Student: The binder covers a mix of helices, strands and loops on a response regulator receiver domain-containing protein from Haloferacales.

The target is: MTEGDALILAVASRSRNLELMTKLLDEAGYRVLTADDIDEFDELLQEADGVSLTVLDIDGFTGEIWDRCERLQSLDVPILVLAKRLSSEVRQKALSLGARQLLEKPVRKGELRQSVQSLVAVQRPSE

The starting antibody Fv is: VH: EVQLVQSGAEVKKPGSSVKVSCKASGGSFRKHITSWVRQAPGQGLEWMGAILLLLDKTNYAQKFQGRVTITADESTSTAYMELSSLRSEDTAVYYCARVLQGLFGARYWGQGTLVTVSS VL: NFMLTQPHSVSESPGKTVTISCTRSSGSIRRYGVQWYQQRPGSAPTTVIYENKLRPSGVPDRFSGSIDSSSNSASLTISGLKTEDEADYYCQSGDRSLLAFVFGGGTKLTVL

Computed backbone of the complex, before any changes:
Amino acid sequence: MTEGDALILAVASRSRNLELMTKLLDEAGYRVLTADDIDEFDELLQEADGVSLTVLDIDGFTGEIWDRCERLQSLDVPILVLAKRLSSEVRQKALSLGARQLLEKPVRKGELRQSVQSLVAVQRPSE
Amino acid sequence: EVQLVQSGAEVKKPGSSVKVSCKASGGSFRKHITSWVRQAPGQGLEWMGAILLLLDKTNYAQKFQGRVTITADESTSTAYMELSSLRSEDTAVYYCARVLQGLFGARYWGQGTLVTVSS
Amino acid sequence: NFMLTQPHSVSESPGKTVTISCTRSSGSIRRYGVQWYQQRPGSAPTTVIYENKLRPSGVPDRFSGSIDSSSNSASLTISGLKTEDEADYYCQSGDRSLLAFVFGGGTKLTVL
């Protein structure tokens, strides 16, 4: 692992899922910013400098979530997408907006941790 | 906008306890750290401890371990710091501070609570 | 366990630029971020820089923060000094696993 605790932006519309994801990422040694709605997500995007990865659970959001993916892509922030159902439409949209990986829920703790670790390890922030 | 409003000044005798409250308005309470910091007259800032409800974590500075208890009530968005076995050197202004979860520093500060310990 | 060391005092004339240093004794200063707090006499601290270089809303852009990894130090730079900038300035860093803040000893800024 490279030096410094990576900053992860965790987004999920359901508070229980957000809490579980946050606890897992915190236990893995990451700093975690959390959002459970679009307005909070927008506020955190203003602090996106230094964010190494966004873990985005799209379930429960409207199509407005894709505008935020486009914003993250423009900021060169990698995205890991979680969804209950990865239809070909959802997969194509997420990948076109720069998602680096997609995982279908339920996601095991080990799988999520390993995916996050892998995606953060390839990130090299510009100073 | 987050505001932190602390309880009023207190005068205490040595050996007693004081409990300072810190009520937050605005923003999500459960996912943010409430940190407690004191400042004796003419001295610098001294960290006492913090609580984070989201992750069920509480931690205290070694100096205050055993004398300080930090709690929070999510339903009233209020954090508490209780310091027991008070001594004259505990005379200070006590601040609460709000840390956004995932960041390592205070974004918002309470107005301070003067606690005077005298015989 | 680490310490943050600041100069005891600094002074400079109105309109000039001042830099206040903050050196971390162990562990990388970049890893956990550095905050800067301003405290005017009789007042609560206010945050002027967080996460090394970010300014809260309402803090003038003449306040800036930086990190120098090679000296393991942070700096608060105030340009265009005004008399209202006269205050005590504290740096702070932490250790996420302990929820702990560590403060520097503070720097008294005098604007002459």

How should I read the comparisons?

Tutor: Every structure and binding outcome here is a computer prediction, not a measurement. Each round is judged against the parent sequence, the best design so far. H: and L: mark the binder's heavy and light chains, each numbered sequentially; target residues have no prefix.

Student: Is H:K57R + L:R31H an improvement or a regression?

Tutor: Neither; predicted binding is on par, so the parent sequence stays. Neither design has a reliable placement on the target from which to read contacts.

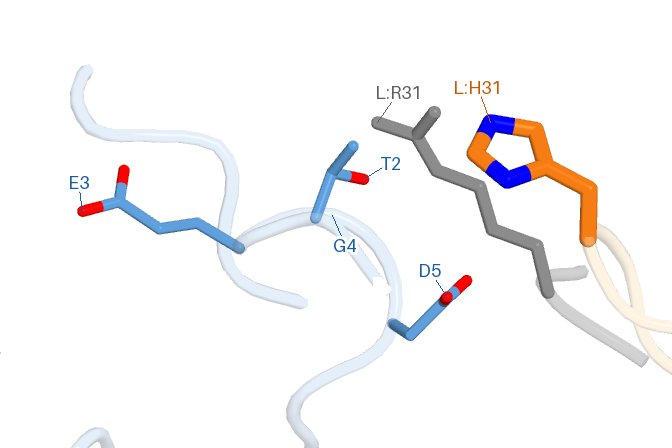
L:R31H near target T2, E3 and D5, with the old side chain gray, the new one orange and target residues blue. Each close-up shows one of several predicted models, with close polar atoms joined by dashes; the discussion ignores those that don't recur across predictions.

Student: Could H:K31N, in CDR-H1, boost binding?

Tutor: No, it is predicted to reduce binding and is dropped. The docking remains too uncertain to say why.

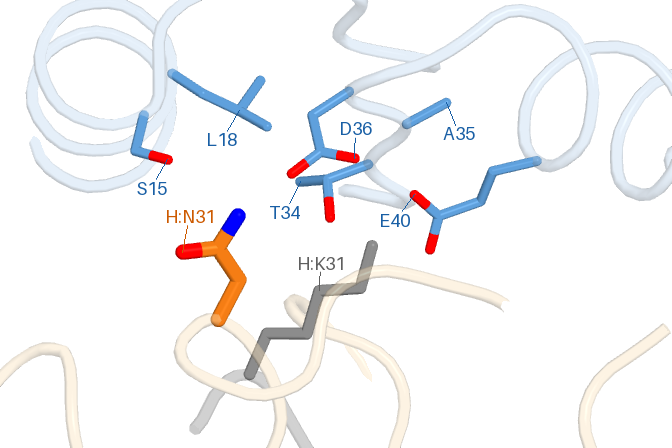
H:K31N with target T34, D36 and E40.

Student: Does H:Q101H + L:V34L, in CDR-H3 and CDR-L1, raise binding?

Tutor: It doesn't; computed binding is flat, still without a dependable pose. Neither substitution is kept.

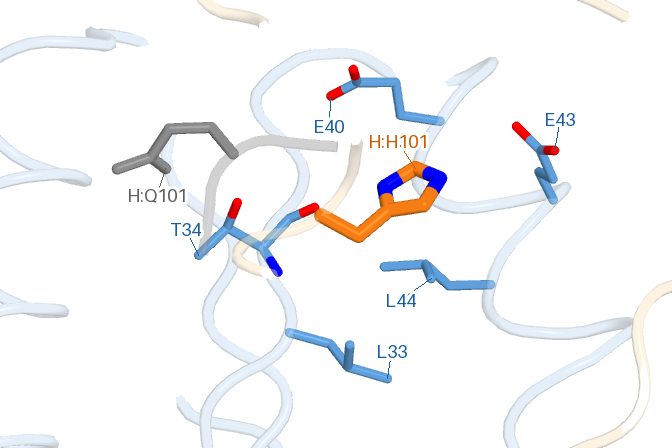
H:Q101H near target L33, E40 and E43, with the old binder overlaid on the new pose.

Student: Where does H:K31H + H:K57T belong: stronger binder, weaker binder or no change?

Tutor: Weaker, as predicted, so it is set aside. Two positive charges go, but no trustworthy contacts link that to the result.

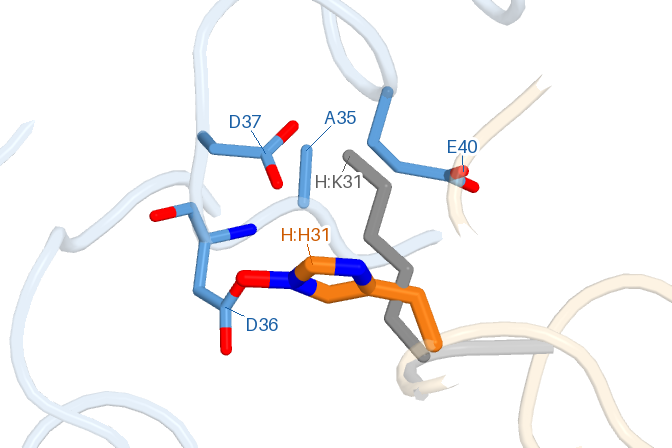
H:K31H near target D36, D37 and E40, with the old binder overlaid on the new pose.

Student: Is H:K31N + L:A100L an improvement or a regression?

Tutor: A predicted improvement, and the new parent sequence. The binder now has a defined pose, where H:N31 rests against T34 and hydrogen-bonds to D36. Since H:K31N alone does worse, L:A100L seems to matter, by itself or in combination. Yet L:L100, in CDR-L3, has no consistent target contact to explain how.

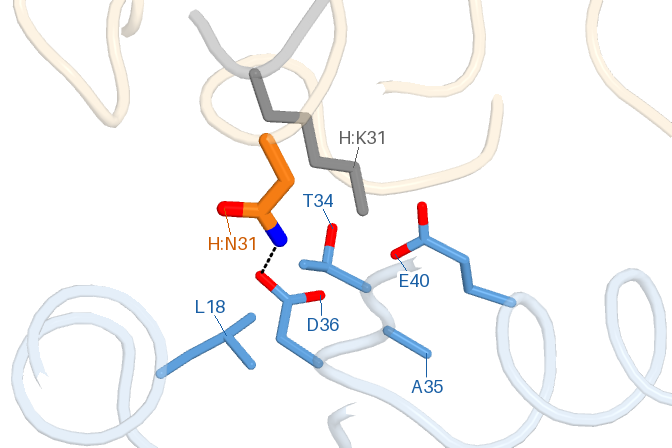
H:K31N with target L18, T34 and D36.

Student: H:G102 in CDR-H3 makes a backbone-to-backbone hydrogen bond with V32. Could H:G102F boost binding?

Tutor: No, predicted binding falls sharply and the pose becomes uncertain. Glycine stays; lacking a side chain probably lets it approach the target's strand closely.

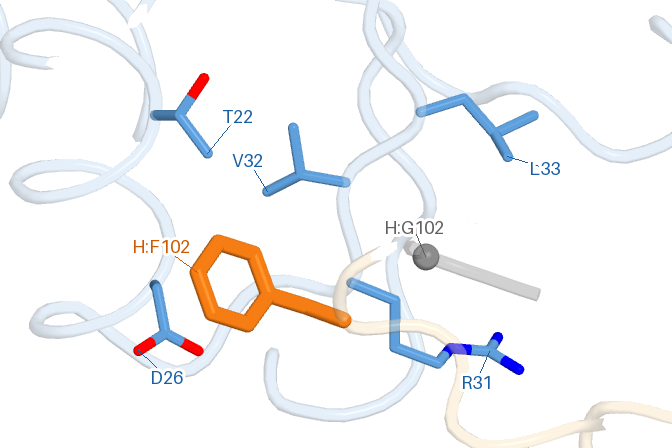
H:G102F with target R31, V32 and L33.

Student: Next door, H:Q101 only grazes T22, V32 and T34. Does H:Q101R raise binding?

Tutor: It doesn't; it greatly lowers modelled binding and leaves no clear pose. A longer, charged side chain may fit poorly on this uncharged patch, so glutamine remains.

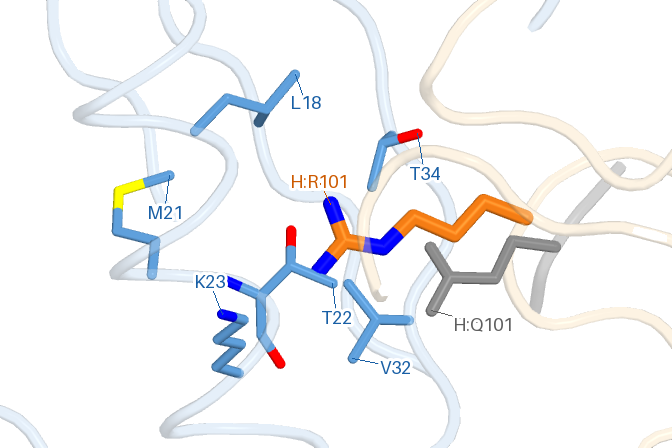
H:Q101R overlaid on the earlier pose, near target T22, V32 and T34.

Student: H:H32 in CDR-H1 lies against E40 and hydrogen-bonds to it. Is H:H32Q stronger, weaker or unchanged?

Tutor: Far weaker in the prediction, with no settled placement, so histidine stays. Glutamine can also donate hydrogen bonds, which suggests that the ring's shape matters.

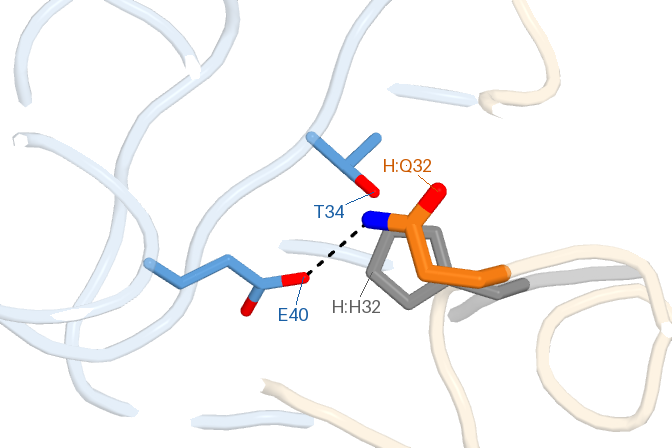
H:H32Q with target T34 and E40.

Student: H:L55 in CDR-H2 touches K23, and H:R107 in CDR-H3 forms a salt bridge with E47. Is H:L55Y + H:R107N an improvement or a regression?

Tutor: A large predicted regression, and it is discarded. The pose is no longer reliable. Losing the charge pair could be responsible, as could tyrosine's bulk; this round cannot separate them.

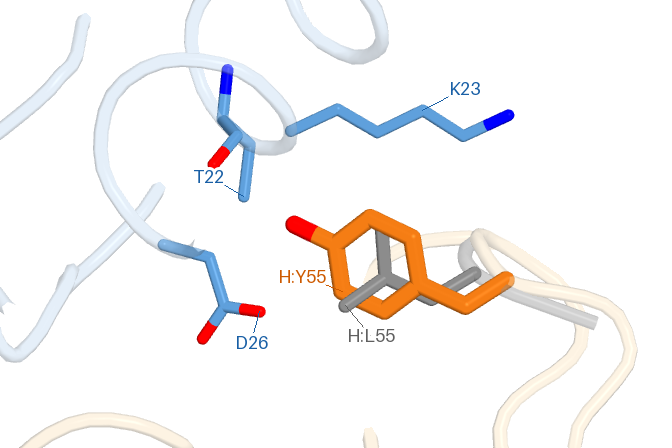
H:L55Y overlaid on the earlier pose, near target T22, K23 and D26.

Student: H:N31 contacts T34 and D36, while L:R30 in CDR-L1 forms a salt bridge with E3. Could H:N31H + L:R30S boost binding?

Tutor: No, binding is expected to stay level, so the parent sequence stands. H:H31 leans on L18 instead, and L:S30 merely brushes T2, E3 and G4. A new salt bridge between L:R96 and D5 may offset the lost bonds.

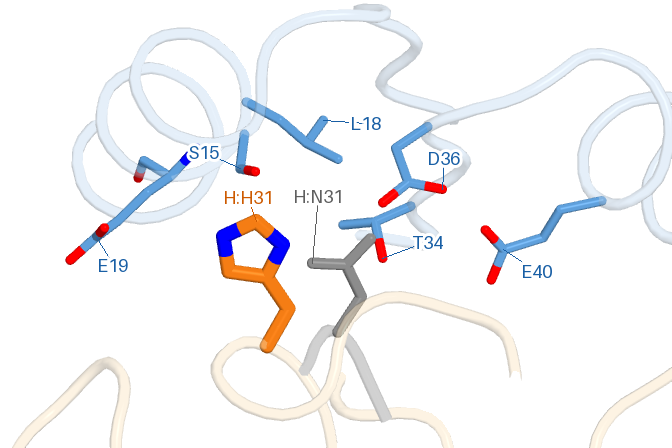
H:N31H with target L18, T34 and D36.

Student: H:T34 in CDR-H1 has no lasting contact with the target. Does H:T34F raise binding?

Tutor: It does in the prediction, and it is carried forward. H:F34 makes no regular target contact either, but H:N31 gains hydrogen bonds to the backbone and side chain of target T34. The ring may act indirectly by supporting its loop.

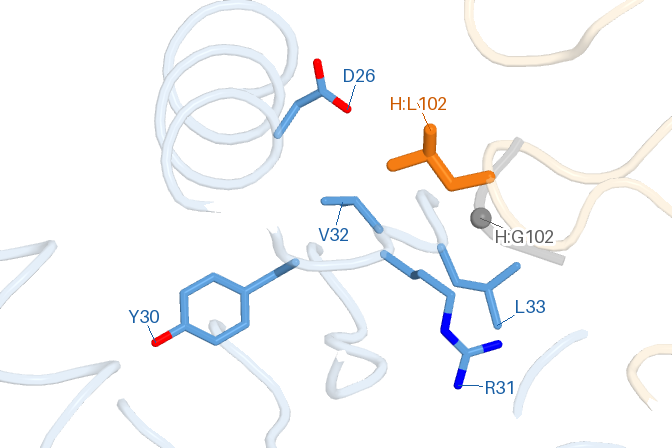
H:T34F, with no target residue near enough to be drawn.

Student: H:T58 in CDR-H2 and L:L54 in CDR-L2 also lack stable target contacts. Is H:T58L + L:L54K stronger, weaker or unchanged?

Tutor: Stronger, as modelled, and both join the parent sequence. L:K54 hydrogen-bonds to the backbone of D49, which leucine's side chain cannot do, while H:L58 finds no steady partner. Meanwhile H:N31 loses its hydrogen bonds to T34, and H:D56 comes near the like-charged E19. The lysine's bond may help, but neither substitution is tested alone.

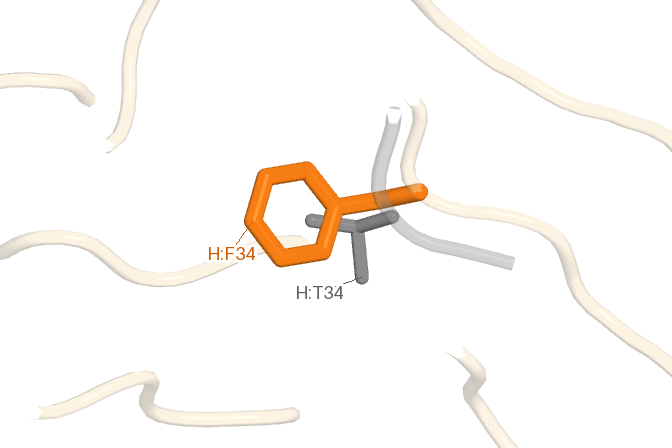
L:L54K with target M1 and D49.

Student: H:G105 in CDR-H3 has no persistent target contact, and framework residue L:Y50 hydrogen-bonds to E47. Is H:G105S + L:Y50R an improvement or a regression?

Tutor: A computed improvement, and both are kept. L:R50 forms a salt bridge with E47, while H:S105 gains no consistent contact. Pairing opposite charges is a plausible reason, though serine may contribute through loop shape.

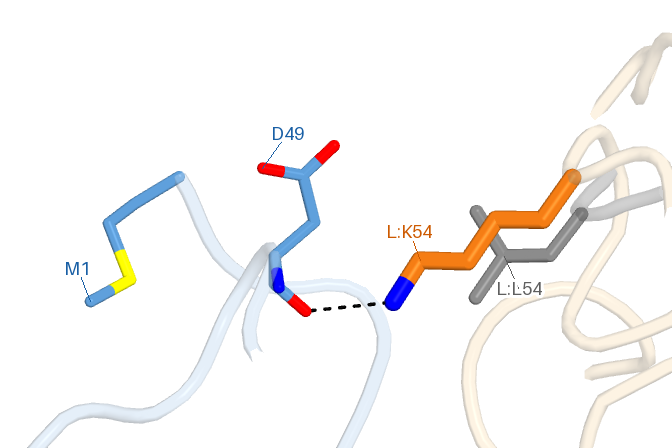
L:Y50R + H:G105S with target E47.

Student: H:G102 still bonds to the backbone of V32, and L:K54 now only skims D49 and G50. Could H:G102F + L:K54N boost binding?

Tutor: No, predicted binding drops steeply, the pose turns uncertain and the pair is rejected. Phenylalanine is the likelier cause, given its earlier effect alone.

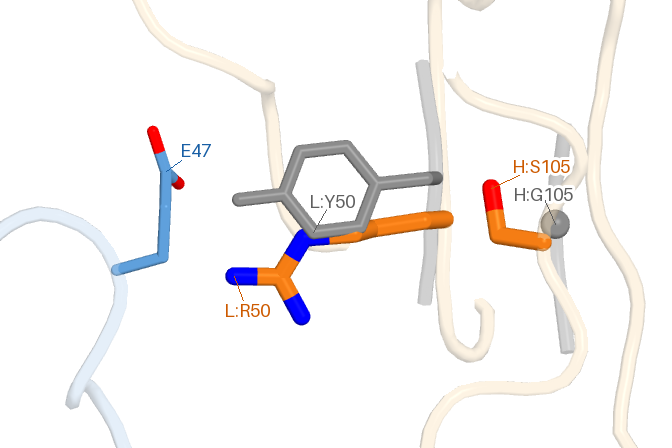
H:G102F overlaid on the earlier pose, near target L7, V32 and L33.

Student: H:S28 and H:N31 in CDR-H1 both hydrogen-bond to D36. Does H:S28D + H:N31L raise binding?

Tutor: It doesn't; it lowers predicted binding and is not kept. H:D28 sits near E19 and D36, where like charges probably repel. H:L31 nestles against L18, E19, T22 and T34, but both bonds to D36 are gone. Nearby contacts shift too: H:H32 loses its hydrogen bond to E40, and H:R30 loses its bond to S15, moving against E19 and near the positive K23. Either substitution could contribute.

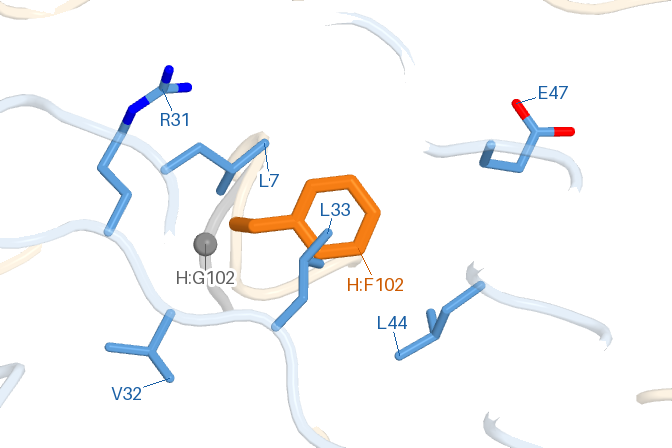
H:S28D + H:N31L with target L18, E19, T34 and D36.



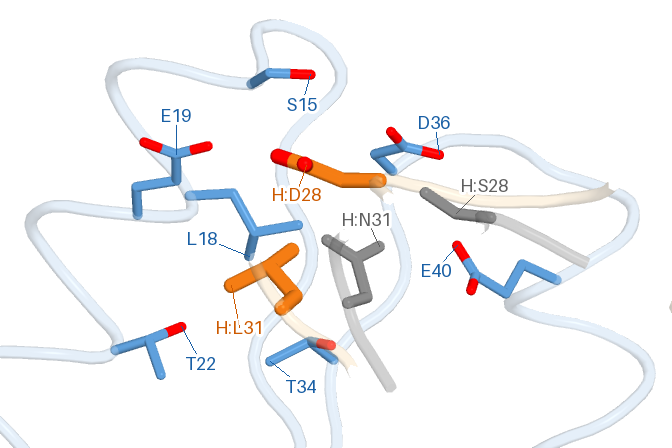
H:S28D + H:N31L with target S15, E19, T22, D36 and E40.

Student: Which design ranks highest overall?

Tutor: The one carrying H:K31N + H:T34F + H:T58L + H:G105S + L:Y50R + L:L54K + L:A100L. It has a confidently modelled interface and is predicted to bind far better than the start.

Its sequence is: VH: EVQLVQSGAEVKKPGSSVKVSCKASGGSFRNHIFSWVRQAPGQGLEWMGAILLLLDKLNYAQKFQGRVTITADESTSTAYMELSSLRSEDTAVYYCARVLQGLFSARYWGQGTLVTVSS VL: NFMLTQPHSVSESPGKTVTISCTRSSGSIRRYGVQWYQQRPGSAPTTVIRENKKRPSGVPDRFSGSIDSSSNSASLTISGLKTEDEADYYCQSGDRSLLLFVFGGGTKLTVL

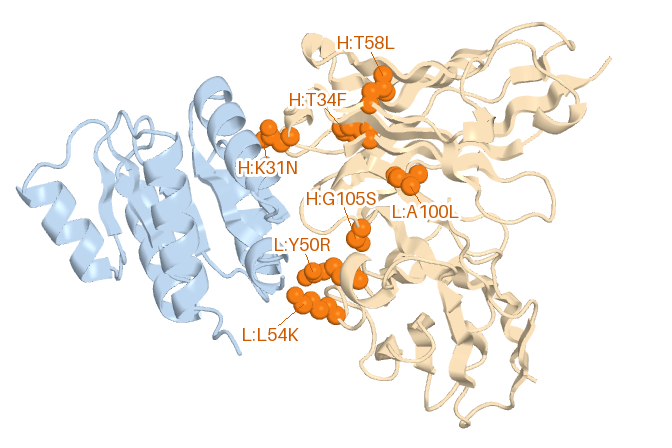
The whole final complex, with the target pale blue, the binder pale orange and side chains that differ from the start as orange spheres.

Student: What does this target want from a binder?

Tutor: The predictions favor glycine at H:102, its backbone paired with V32, and leucines for packing: H:L103 on L7 and L33, and H:L54 and H:L55 on the helix around T22. They favor hydrogen-bonding side chains in CDR-H1, with H:S28 and H:N31 at D36, H:R30 at S15 and especially H:H32 at E40.

Positive residues meet the acidic patches: H:R107 and L:R50 at E47, H:K57 and L:R96 at D26, and L:R31 at D5. In reverse, L:E51 pairs with target R31. Phenylalanine at H:34 appears to help indirectly.

The predictions disfavor bulky side chains at H:102, arginine at H:101 and glutamine at H:32. Less certainly, because the evidence comes from paired substitutions, they argue against an acid at H:28, tyrosine at H:55 and removing the charge at H:107.